# Side-chain replacements in a nanobody against a PAS domain S-box protein

The target is a PAS domain S-box protein from Spirochaetota.

Target sequence: MDIQIYKNIFDKSPLGYALHKIIIDEKGIPIDYQFLDVNIAFERMTGLKISEIIGKTLKQVLPNIVNDSFDWIKAYGQIALNGTEMEFEQYSETLKKYYKIYVYSPEKYYFITTFIDITSLKQDKNNFKN

Starting nanobody, numbered sequentially along the chain: QVQLQESGGGLVQAGGSLRLSCAVSGITSFIFRYYWYRQAPGKQRELVAIILFNFFKPYADSAKGRFTISRDNTKNTVYLQMDNLKPEDTAVYYCNAEFVAHEYWGQGTQVTVSS

Modelled complex:
């Protein structure tokens, strides 16, 4: 197998990739998470600039995200604490996009997301209901 | 300024082992992805191994089972353990890092495997 295929996942994949570390409080409850690594597709799908987000927390980058109906910090935090995985579709009010997301924890306190913007697919299906 | 410096190359007989090191300096933020490449005389540079933190360590087919990539985060050093070396492993070995929009390369270290 050509190892270059793995490098291309980071460099050329249409799927967004991000590696994060959860931030927990003194009671062990997830309260934030940090951006550690992303690929170029992440920038295209979220509109967030790689150079402005690495090393920062979610609340620093997207302070309004806590107002989303979906609790991103709790959902991803439980994955990172429990060593589990999840696949789901979710709208972000802050980013104004629907995403198809796969998330798993490679090591406690860390999680990796891969995702694709499915907004156009969701809008096409919903246009005939109105 | 980020700088990568390889060491540990040299002349070794077939079947022998070498451990390459890549010392990383000038870091302002932690680097999560490192690569080892090699380039034999007259050939294109080829990717040998990848390390994403300590979670994911894929290898080229020619290296699989013989080479091991690792890192020591406290020393900011990346390693390539090369066992059961063959004459076709003769090459200049480079470490490489991608961080944000920047790509950093070392100067390379020569590995020569004699039969």
């Amino acid at each position: 197998m050509d190892i270059q295929i793995y490098k291309n996942i980071f460099d050329k994949s249409p799927l967004g990739y991000a590696l994060h570390k959860i931030i927990i409080d003194e009671k062990g409850i997830p309260i934030d998470y940090q951006f550690l690594d992303v690929n170029i597709a992440f920038e295209r799908m979220t509109g967030l600039k790689i150079s402005e987000i690495i090393g920062k927390t979610l609340k620093q980058v997207l302070p309004n995200i806590v107002n989303d109906s979906f609790d991103w910090i709790k959902a991803y935090g439980q994955i990172a604490l429990n060593g589990t995985e999840m696949e789901f579709e979710q709208y972000s009010e802050t980013l104004k996009k629907y995403y198809k997301i796969y998330v798993y924890s490679p090591e406690k306190y860390y999680f990796i997301t891969t995702f694709i913007d499915i907004t156009s697919l969701k809008q096409d299906k919903n246009n005939f209901k109105n | 300024q980020v700088q990568l410096q390889e060491s540990g190359g040299g002349l070794v007989q077939a079947g022998g082992s070498l451990r390459l090191s890549c010392a990383v300096s000038g870091i302002t933020s932690f680097i999560f992805r490192y690569y080892w490449y090699r380039q034999a005389p007259g050939k294109q540079r080829e990717l040998v191994a990848i390390i994403l933190f300590n979670f994911f360590k894929p290898y080229a087919d020619s290296a699989k089972g013989r080479f091991t990539i690792s890192r020591d985060n406290t020393k900011n050093t990346v390693y390539l353990q090369m066992d059961n070396l063959k004459p076709e492993d003769t090459a200049v070995y480079y470490c490489n890092a991608e961080f944000v929009a920047h790509e950093y390369w070392g100067q390379g270290t020569q590995v020569t495997v004699s039969s």

All structures and outcomes are computed rather than measured, with each change judged by how convincing the modelled interface is.

## Tyr35Thr + Phe99Tyr

The Tyr35Thr + Phe99Tyr mutant is predicted to impair binding relative to the starting design, the first incumbent. In CDR1, Tyr35 lies against target Lys7, while Phe99 in CDR3 only grazes target Ile54. The mutant cannot be placed reliably. Threonine may be too short to reach the lysine, but the two effects are not separable.

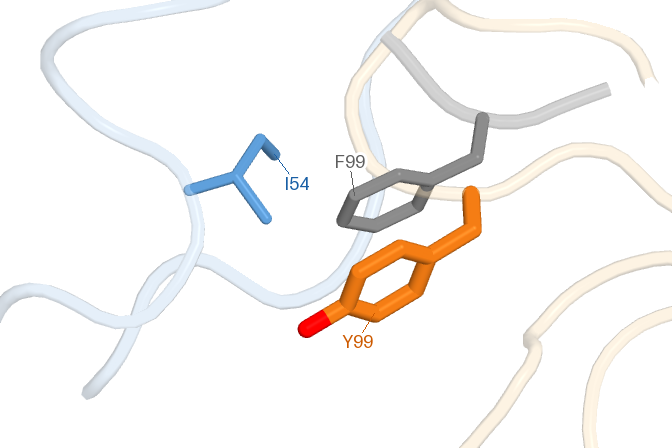
Phe99Tyr near target Ile54, overlaid on the incumbent's pose, with the old side chain gray, the new one orange and target residues blue. Here and below, any dashes link polar atoms that lie close in one sampled model; the discussion ignores those that don't recur across predictions.

## Ile50Tyr

Ile50Tyr is expected to reduce affinity. This CDR2 isoleucine fits against Ile3, Tyr6 and Lys7 on the target's N-terminal helix. With tyrosine, no dependable binding mode emerges, which suggests that the site cannot accommodate a long, rigid ring.

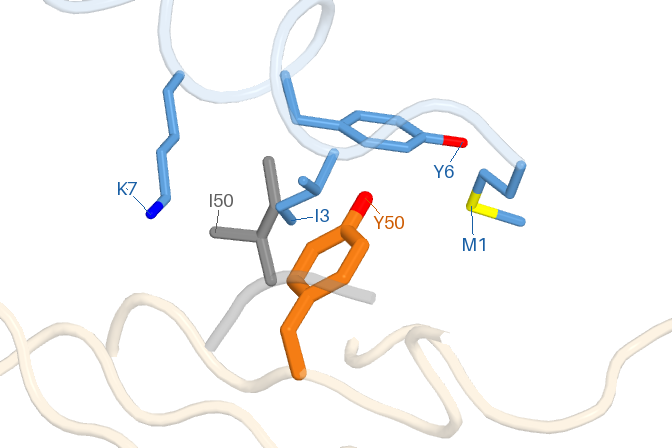
Ile50Tyr with target Met1, Ile3, Tyr6 and Lys7.

## Phe55Val + Pro58Phe

Phe55Val + Pro58Phe is expected to be a weaker binder. Within CDR2, Phe55 covers target Leu19, Pro106, Glu107 and Tyr110, and Pro58 rests on target Ile3 and Tyr6. One replacement removes hydrophobic surface and the other adds bulk beside the helix. The mutant's position is uncertain, and either could be responsible.

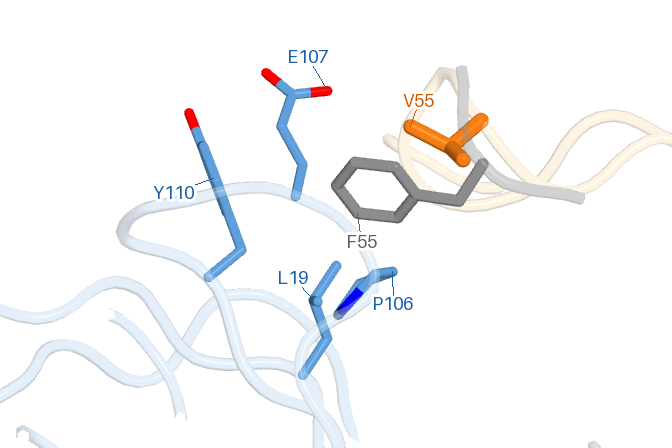
Phe55Val with target Leu19, Pro106, Glu107 and Tyr110, overlaid on the incumbent's pose.

## Phe32Leu + Tyr35Asp + Val100Ala

Together, Phe32Leu + Tyr35Asp + Val100Ala are expected to hurt. In the incumbent, Phe32 in CDR1 contacts target Leu19 and Leu36, Tyr35 meets target Lys7, and Val100 in CDR3 touches target Ile50 and Ser51. All three side chains shrink, and Asp35 might also be repelled by target Asp11, though the modelled complex is too doubtful to show this.

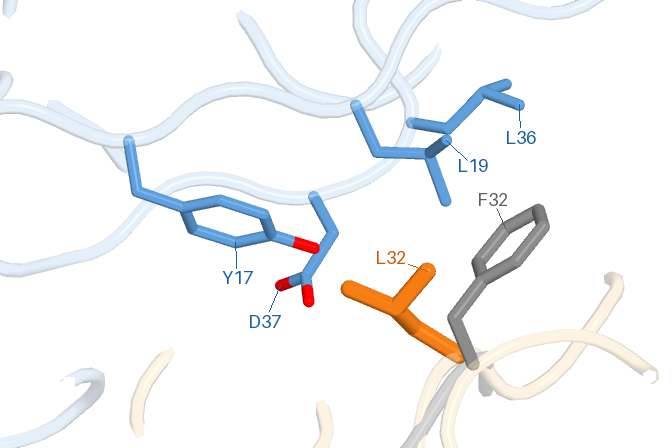
Phe32Leu with target Tyr17, Leu19, Leu36 and Asp37, overlaid on the incumbent's pose.

## Tyr35Phe + Pro58Tyr + Tyr59Leu

The prediction for Tyr35Phe + Pro58Tyr + Tyr59Leu is impaired binding. Position 35 loses its hydroxyl near target Lys7, and leucine replaces a CDR2 tyrosine that only skims target Ile3. No trustworthy pose results. This is another setback involving an aromatic ring at 58, beside target Ile3 and Tyr6, although the ring is not tested alone.

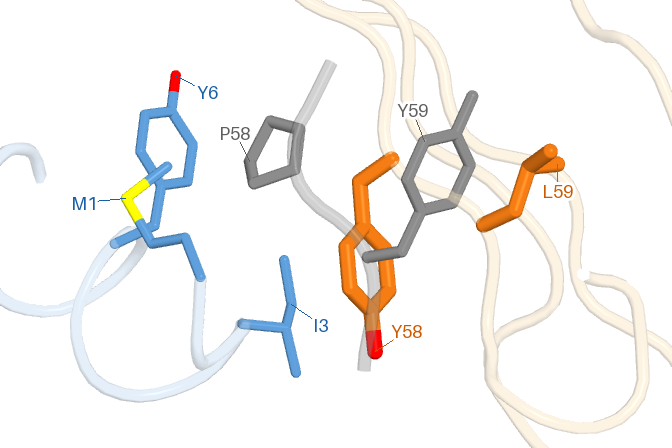
Pro58Tyr and Tyr59Leu with target Met1, Ile3 and Tyr6.

## Phe55His + Val100Leu

Phe55His + Val100Leu is expected to lower affinity. Histidine brings a more polar ring to the patch around target Leu19 and Tyr110, and leucine lengthens the side chain facing target Ile50 and Ser51. Either a polarity mismatch or crowding is plausible, but the new contacts cannot be determined.

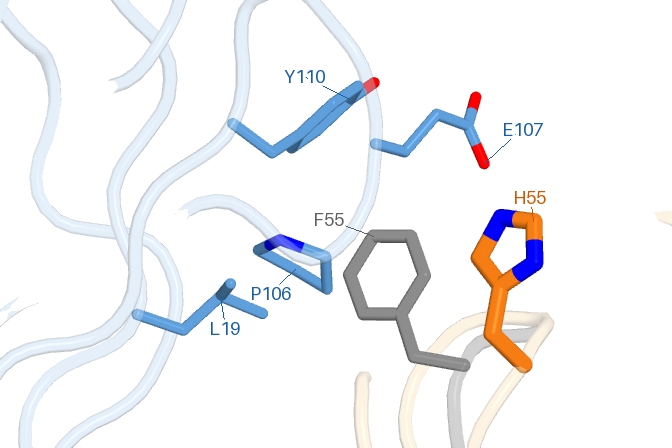
Phe55His with target Leu19, Pro106, Glu107 and Tyr110, overlaid on the incumbent's pose.

## Asn54Val + Phe56Ile

A weaker binder is expected from Asn54Val + Phe56Ile, both in CDR2. Valine cannot make the hydrogen bond from Asn54 to target Glu107, and isoleucine removes the ring that lies against target Tyr6. Either loss could explain why the mutant has no well-defined placement.

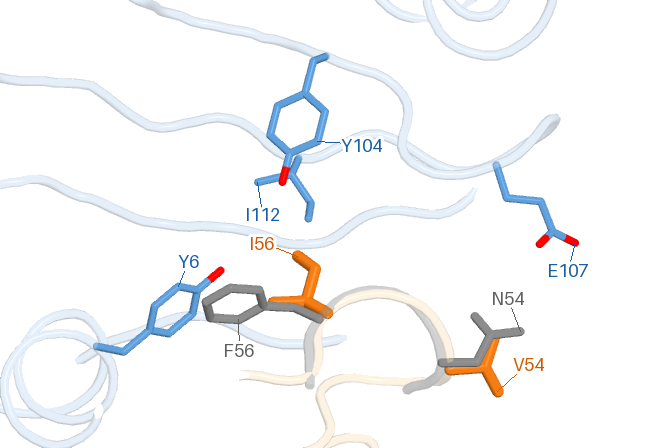
Asn54Val and Phe56Ile with target Tyr6, Tyr104, Glu107 and Ile112.

## Phe32Asn + Phe53Ala

Phe32Asn + Phe53Ala is predicted to improve binding and becomes the incumbent. Asn32 trades hydrophobic contact with target Leu19 and Leu36 for a hydrogen bond to the Leu36 backbone. In CDR2, Ala53 gives up the contact with target Tyr110 and only brushes target Leu19.

Nearby, binder Phe30 gains target Ile54 and binder Leu52 gains target Leu19 and Asp37, while binder Ile50 loses target Tyr6 and Lys7. Removing the rings may let the loops settle differently, but neither replacement can be credited alone.

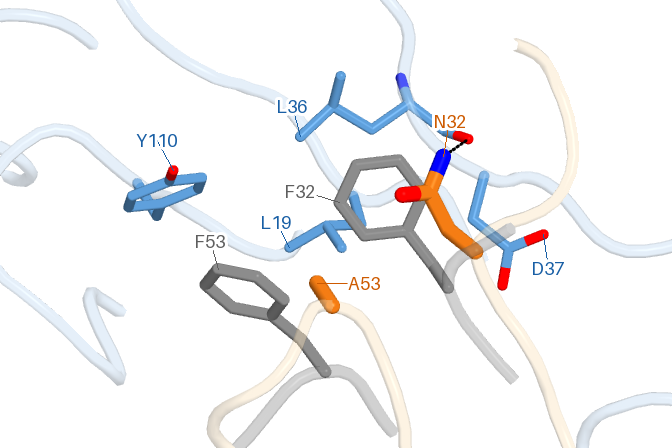
Phe32Asn and Phe53Ala with target Leu19, Leu36, Asp37 and Tyr110.

## Phe56Leu + Phe99Leu

Against the new incumbent, Phe56Leu + Phe99Leu is expected to reduce affinity. Leu99 keeps the contact with target Ile54, whereas Leu56 leaves target Tyr6 and makes only marginal contact with target Ile112. The loss of aromatic packing at 56 is the likelier cause, and a new salt bridge from binder Arg33 to target Asp11 does not compensate.

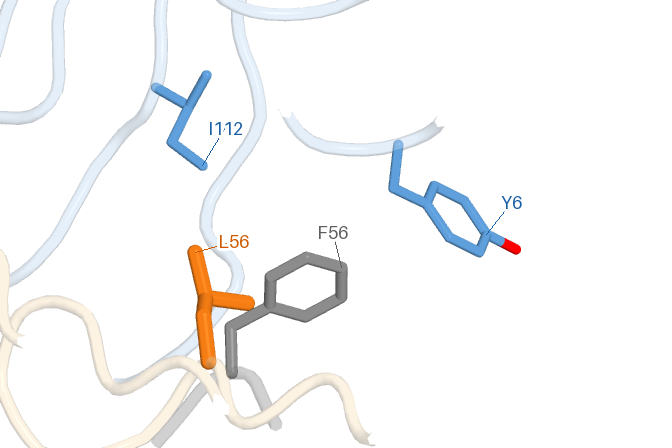
Phe56Leu with target Tyr6 and Ile112.

## Phe30Met + Phe56Arg

Phe30Met + Phe56Arg is predicted to impair binding severely. Flexible side chains replace the CDR1 ring on target Ile54 and Gly55 and the CDR2 ring on target Tyr6, and the complex is no longer modelled with confidence. The result again fits a preference for phenylalanine at 56, although Met30 may contribute.

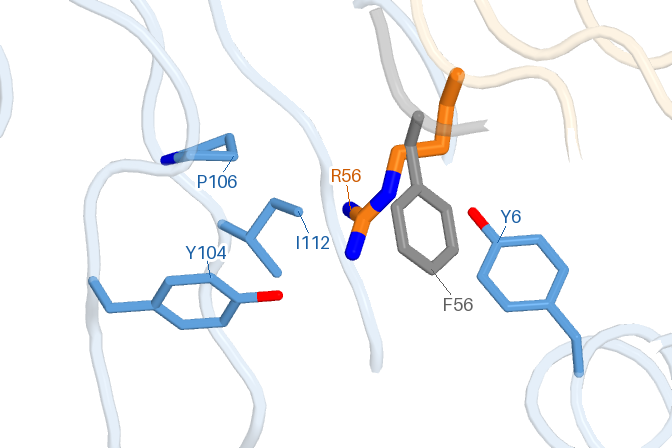
Phe56Arg with target Tyr6, Tyr104, Pro106 and Ile112.

## Asn32Thr

Asn32Thr is expected to hurt. Threonine retains the hydrogen bond to the backbone of target Leu36 and adds one to target Asp37, against which binder Arg33 now also rests. These contacts do not explain the decline, and they show that an extra hydrogen bond need not improve a prediction.

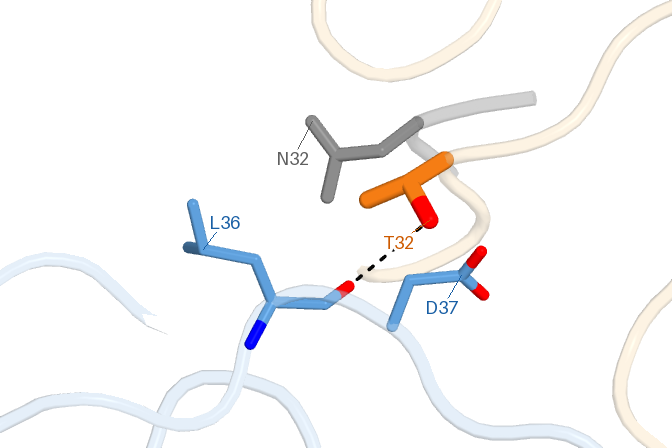
Asn32Thr with target Leu36 and Asp37.

## Phe55Trp + Tyr59His

Phe55Trp + Tyr59His is expected to be a much weaker binder, and no credible pose is found. Phe55 sits against target Pro106, Glu107 and Tyr110, where the larger indole may not fit. Tyr59 has only a glancing contact with target Ile3, making His59 the less obvious suspect.

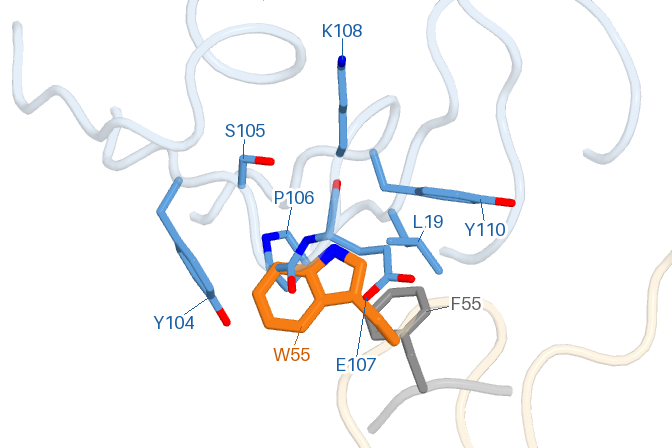
Phe55Trp with target Leu19, residues 104 to 108 and Tyr110, overlaid on the incumbent's pose.

## Pro58Ala

On its own, Pro58Ala is predicted to impair binding. Proline contacts target Tyr6, whereas alanine contacts target Ile3 instead. Binder Arg33 gains interactions with target Asp11 and Asp37, and binder Phe55 regains target Leu19. The decline despite these gains suggests that contact with Tyr6, or proline's backbone restraint, has value.

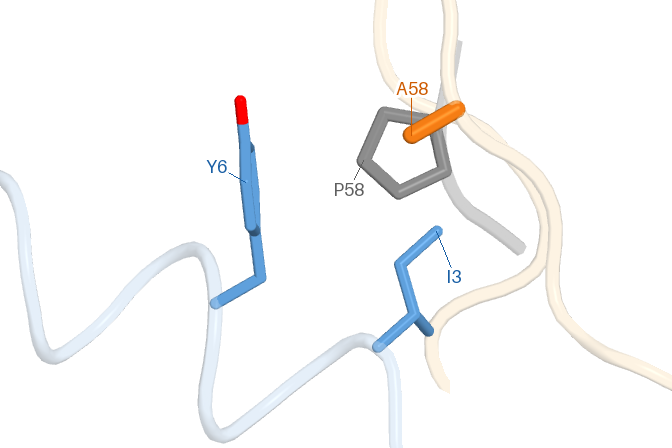
Pro58Ala with target Ile3 and Tyr6.

## Phe55Val + Glu98Pro + Val100Gly

Phe55Val + Glu98Pro + Val100Gly is expected to enhance affinity, and all three replacements are carried forward. Val55 keeps target Glu107 and Tyr110 but loses Pro106. In CDR3, Gly100 exchanges firm contact with target Ile50 for light contact with Ile40, Glu43 and Ile50. Pro98 gives up a salt bridge to target Lys7, but also removes a negative charge close to target Asp11.

That aspartate now forms a salt bridge with binder Arg33 and a hydrogen bond with binder Tyr35. Arg33 also settles against target Asp37, while binder Leu52 loses target Leu19 and Asp37. Relief of charge repulsion is a plausible explanation, though it is not isolated. The earlier setback with Phe55Val evidently depended on its partner or background.

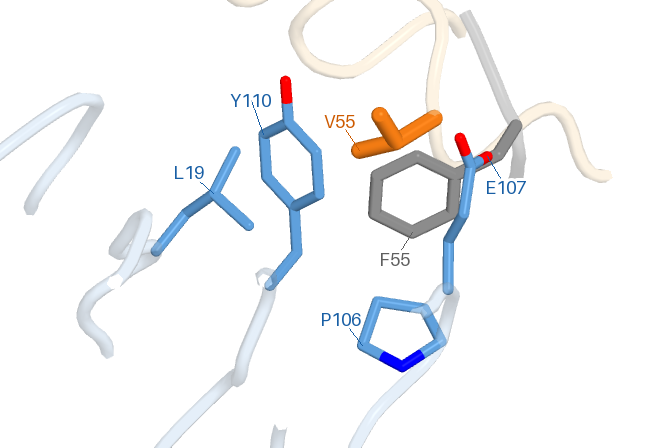
Phe55Val with target Leu19, Pro106, Glu107 and Tyr110.

## Leu52Asn + Ala53Phe + Phe99Leu

A large loss of affinity is expected for Leu52Asn + Ala53Phe + Phe99Leu. Asparagine replaces a hydrophobic partner of target Phe10, a ring returns to position 53 beside target Leu19 and Leu36, and Phe99, now on target Ile50 and Ser51, becomes smaller. Poor packing at Phe10 or crowding at 53 could be responsible, but the mutant's placement is too uncertain to tell.

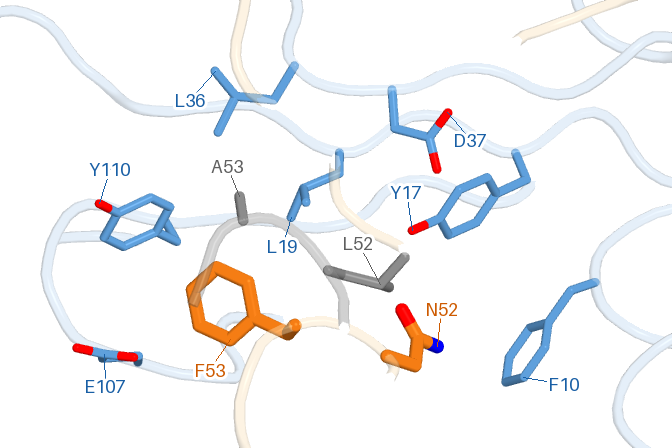
Leu52Asn and Ala53Phe with target Phe10, Tyr17, Leu19, Leu36, Asp37, Glu107 and Tyr110.

## Leu52Met + Tyr59Glu

Leu52Met + Tyr59Glu is predicted to impair binding greatly. Met52 still contacts target Phe10 and Glu59 still skims target Ile3, but the nanobody shifts. Binder Ser29 moves onto target Leu36, and binder Phe30 onto target Leu19 and Pro106. The hydrogen bonds from Asn32 to the target Leu36 backbone and from Tyr35 to target Asp11 disappear, as does the packing of Arg33 against target Asp37. These losses probably outweigh the gains, though the cause of the shift is unclear.

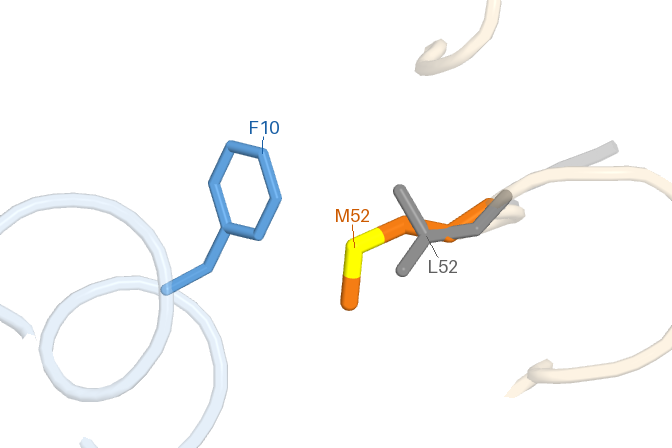
Leu52Met with target Phe10, with the incumbent overlaid on the new pose.

## Arg33Lys + Pro58Glu

Arg33Lys + Pro58Glu is expected to hurt substantially, and yields no reliable complex. Arg33 in CDR1 lies against target Phe10 and forms salt bridges with target Asp11 and Asp37. Lysine keeps the charge but lacks the broad guanidinium group that may be needed to span them. The acid introduced beside target Tyr6 could also contribute.

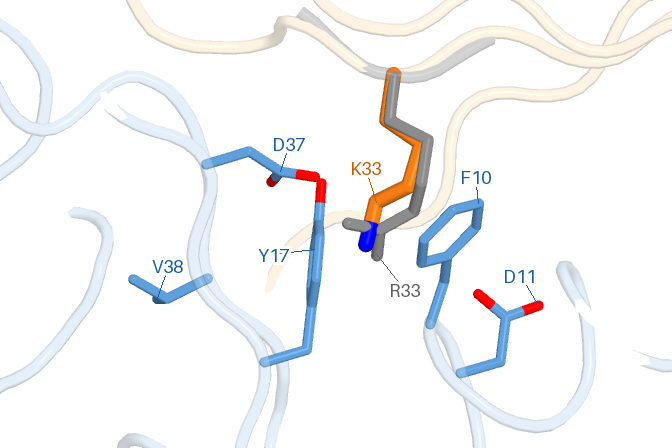
Arg33Lys with target Phe10, Asp11, Tyr17, Asp37 and Val38, overlaid on the incumbent's pose.

## Pro58Arg

Pro58Arg is predicted to improve binding and is retained. Arginine preserves the packing against target Tyr6 and adds a hydrogen bond to it, while binder Leu52 gains target Tyr17. A long, flexible hydrogen-bond donor may engage this tyrosine in a way that the other residues tried at 58 cannot.

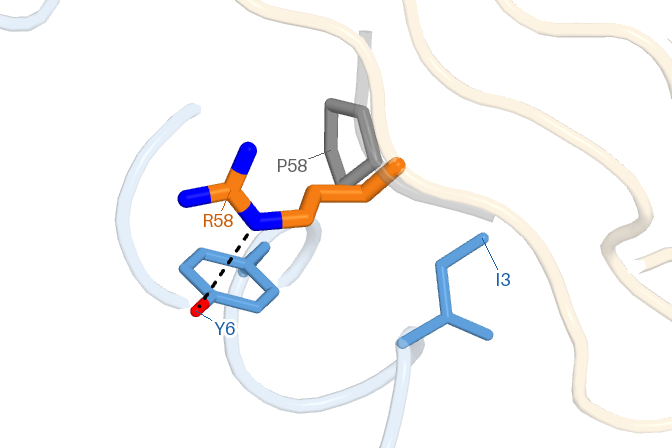
Pro58Arg with target Ile3 and Tyr6.

## The final design and the target's preferences

The best design carries Phe32Asn + Phe53Ala + Phe55Val + Pro58Arg + Glu98Pro + Val100Gly. It is expected to be a much stronger binder than the start, and its interface is modelled with confidence.

Final sequence: QVQLQESGGGLVQAGGSLRLSCAVSGITSFINRYYWYRQAPGKQRELVAIILANVFKRYADSAKGRFTISRDNTKNTVYLQMDNLKPEDTAVYYCNAPFGAHEYWGQGTQVTVSS

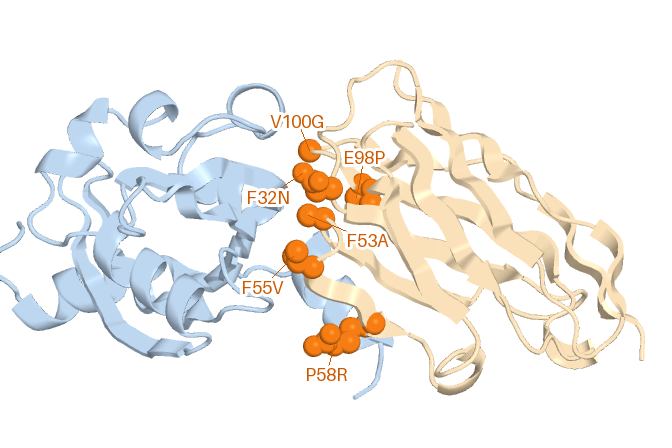
The final complex, with the target pale blue, the binder pale orange and side chains that differ from the start as orange spheres.

The predictions favor a binder that covers Ile3, Tyr6, Lys7 and Phe10 on the target's N-terminal helix. Binder Leu47, Ile50 and Leu52 supply aliphatic packing there, Phe56 supplies a ring against Tyr6 and Phe10, and Tyr37 and Arg58 form hydrogen bonds to Lys7 and Tyr6, respectively.

The favored partners for the target's acidic Asp11 and Asp37 are Arg33, which bridges both, and Tyr35, which bonds to Asp11, with an uncharged residue at nearby position 98. Asn32 secures the target Leu36 backbone. At the edges, binder Phe30 and Phe99 cover target Ile54, Ile50 and Ser51, while small side chains suffice at binder positions 53, 55 and 100.

Single replacements argue against tyrosine at 50, threonine at 32 and alanine at 58. With less certainty, because they come from combined changes, the predictions also disfavor replacing Arg33, Tyr35, Leu52 or Phe56, enlarging the ring at 55, and placing an aromatic or acidic side chain at 58.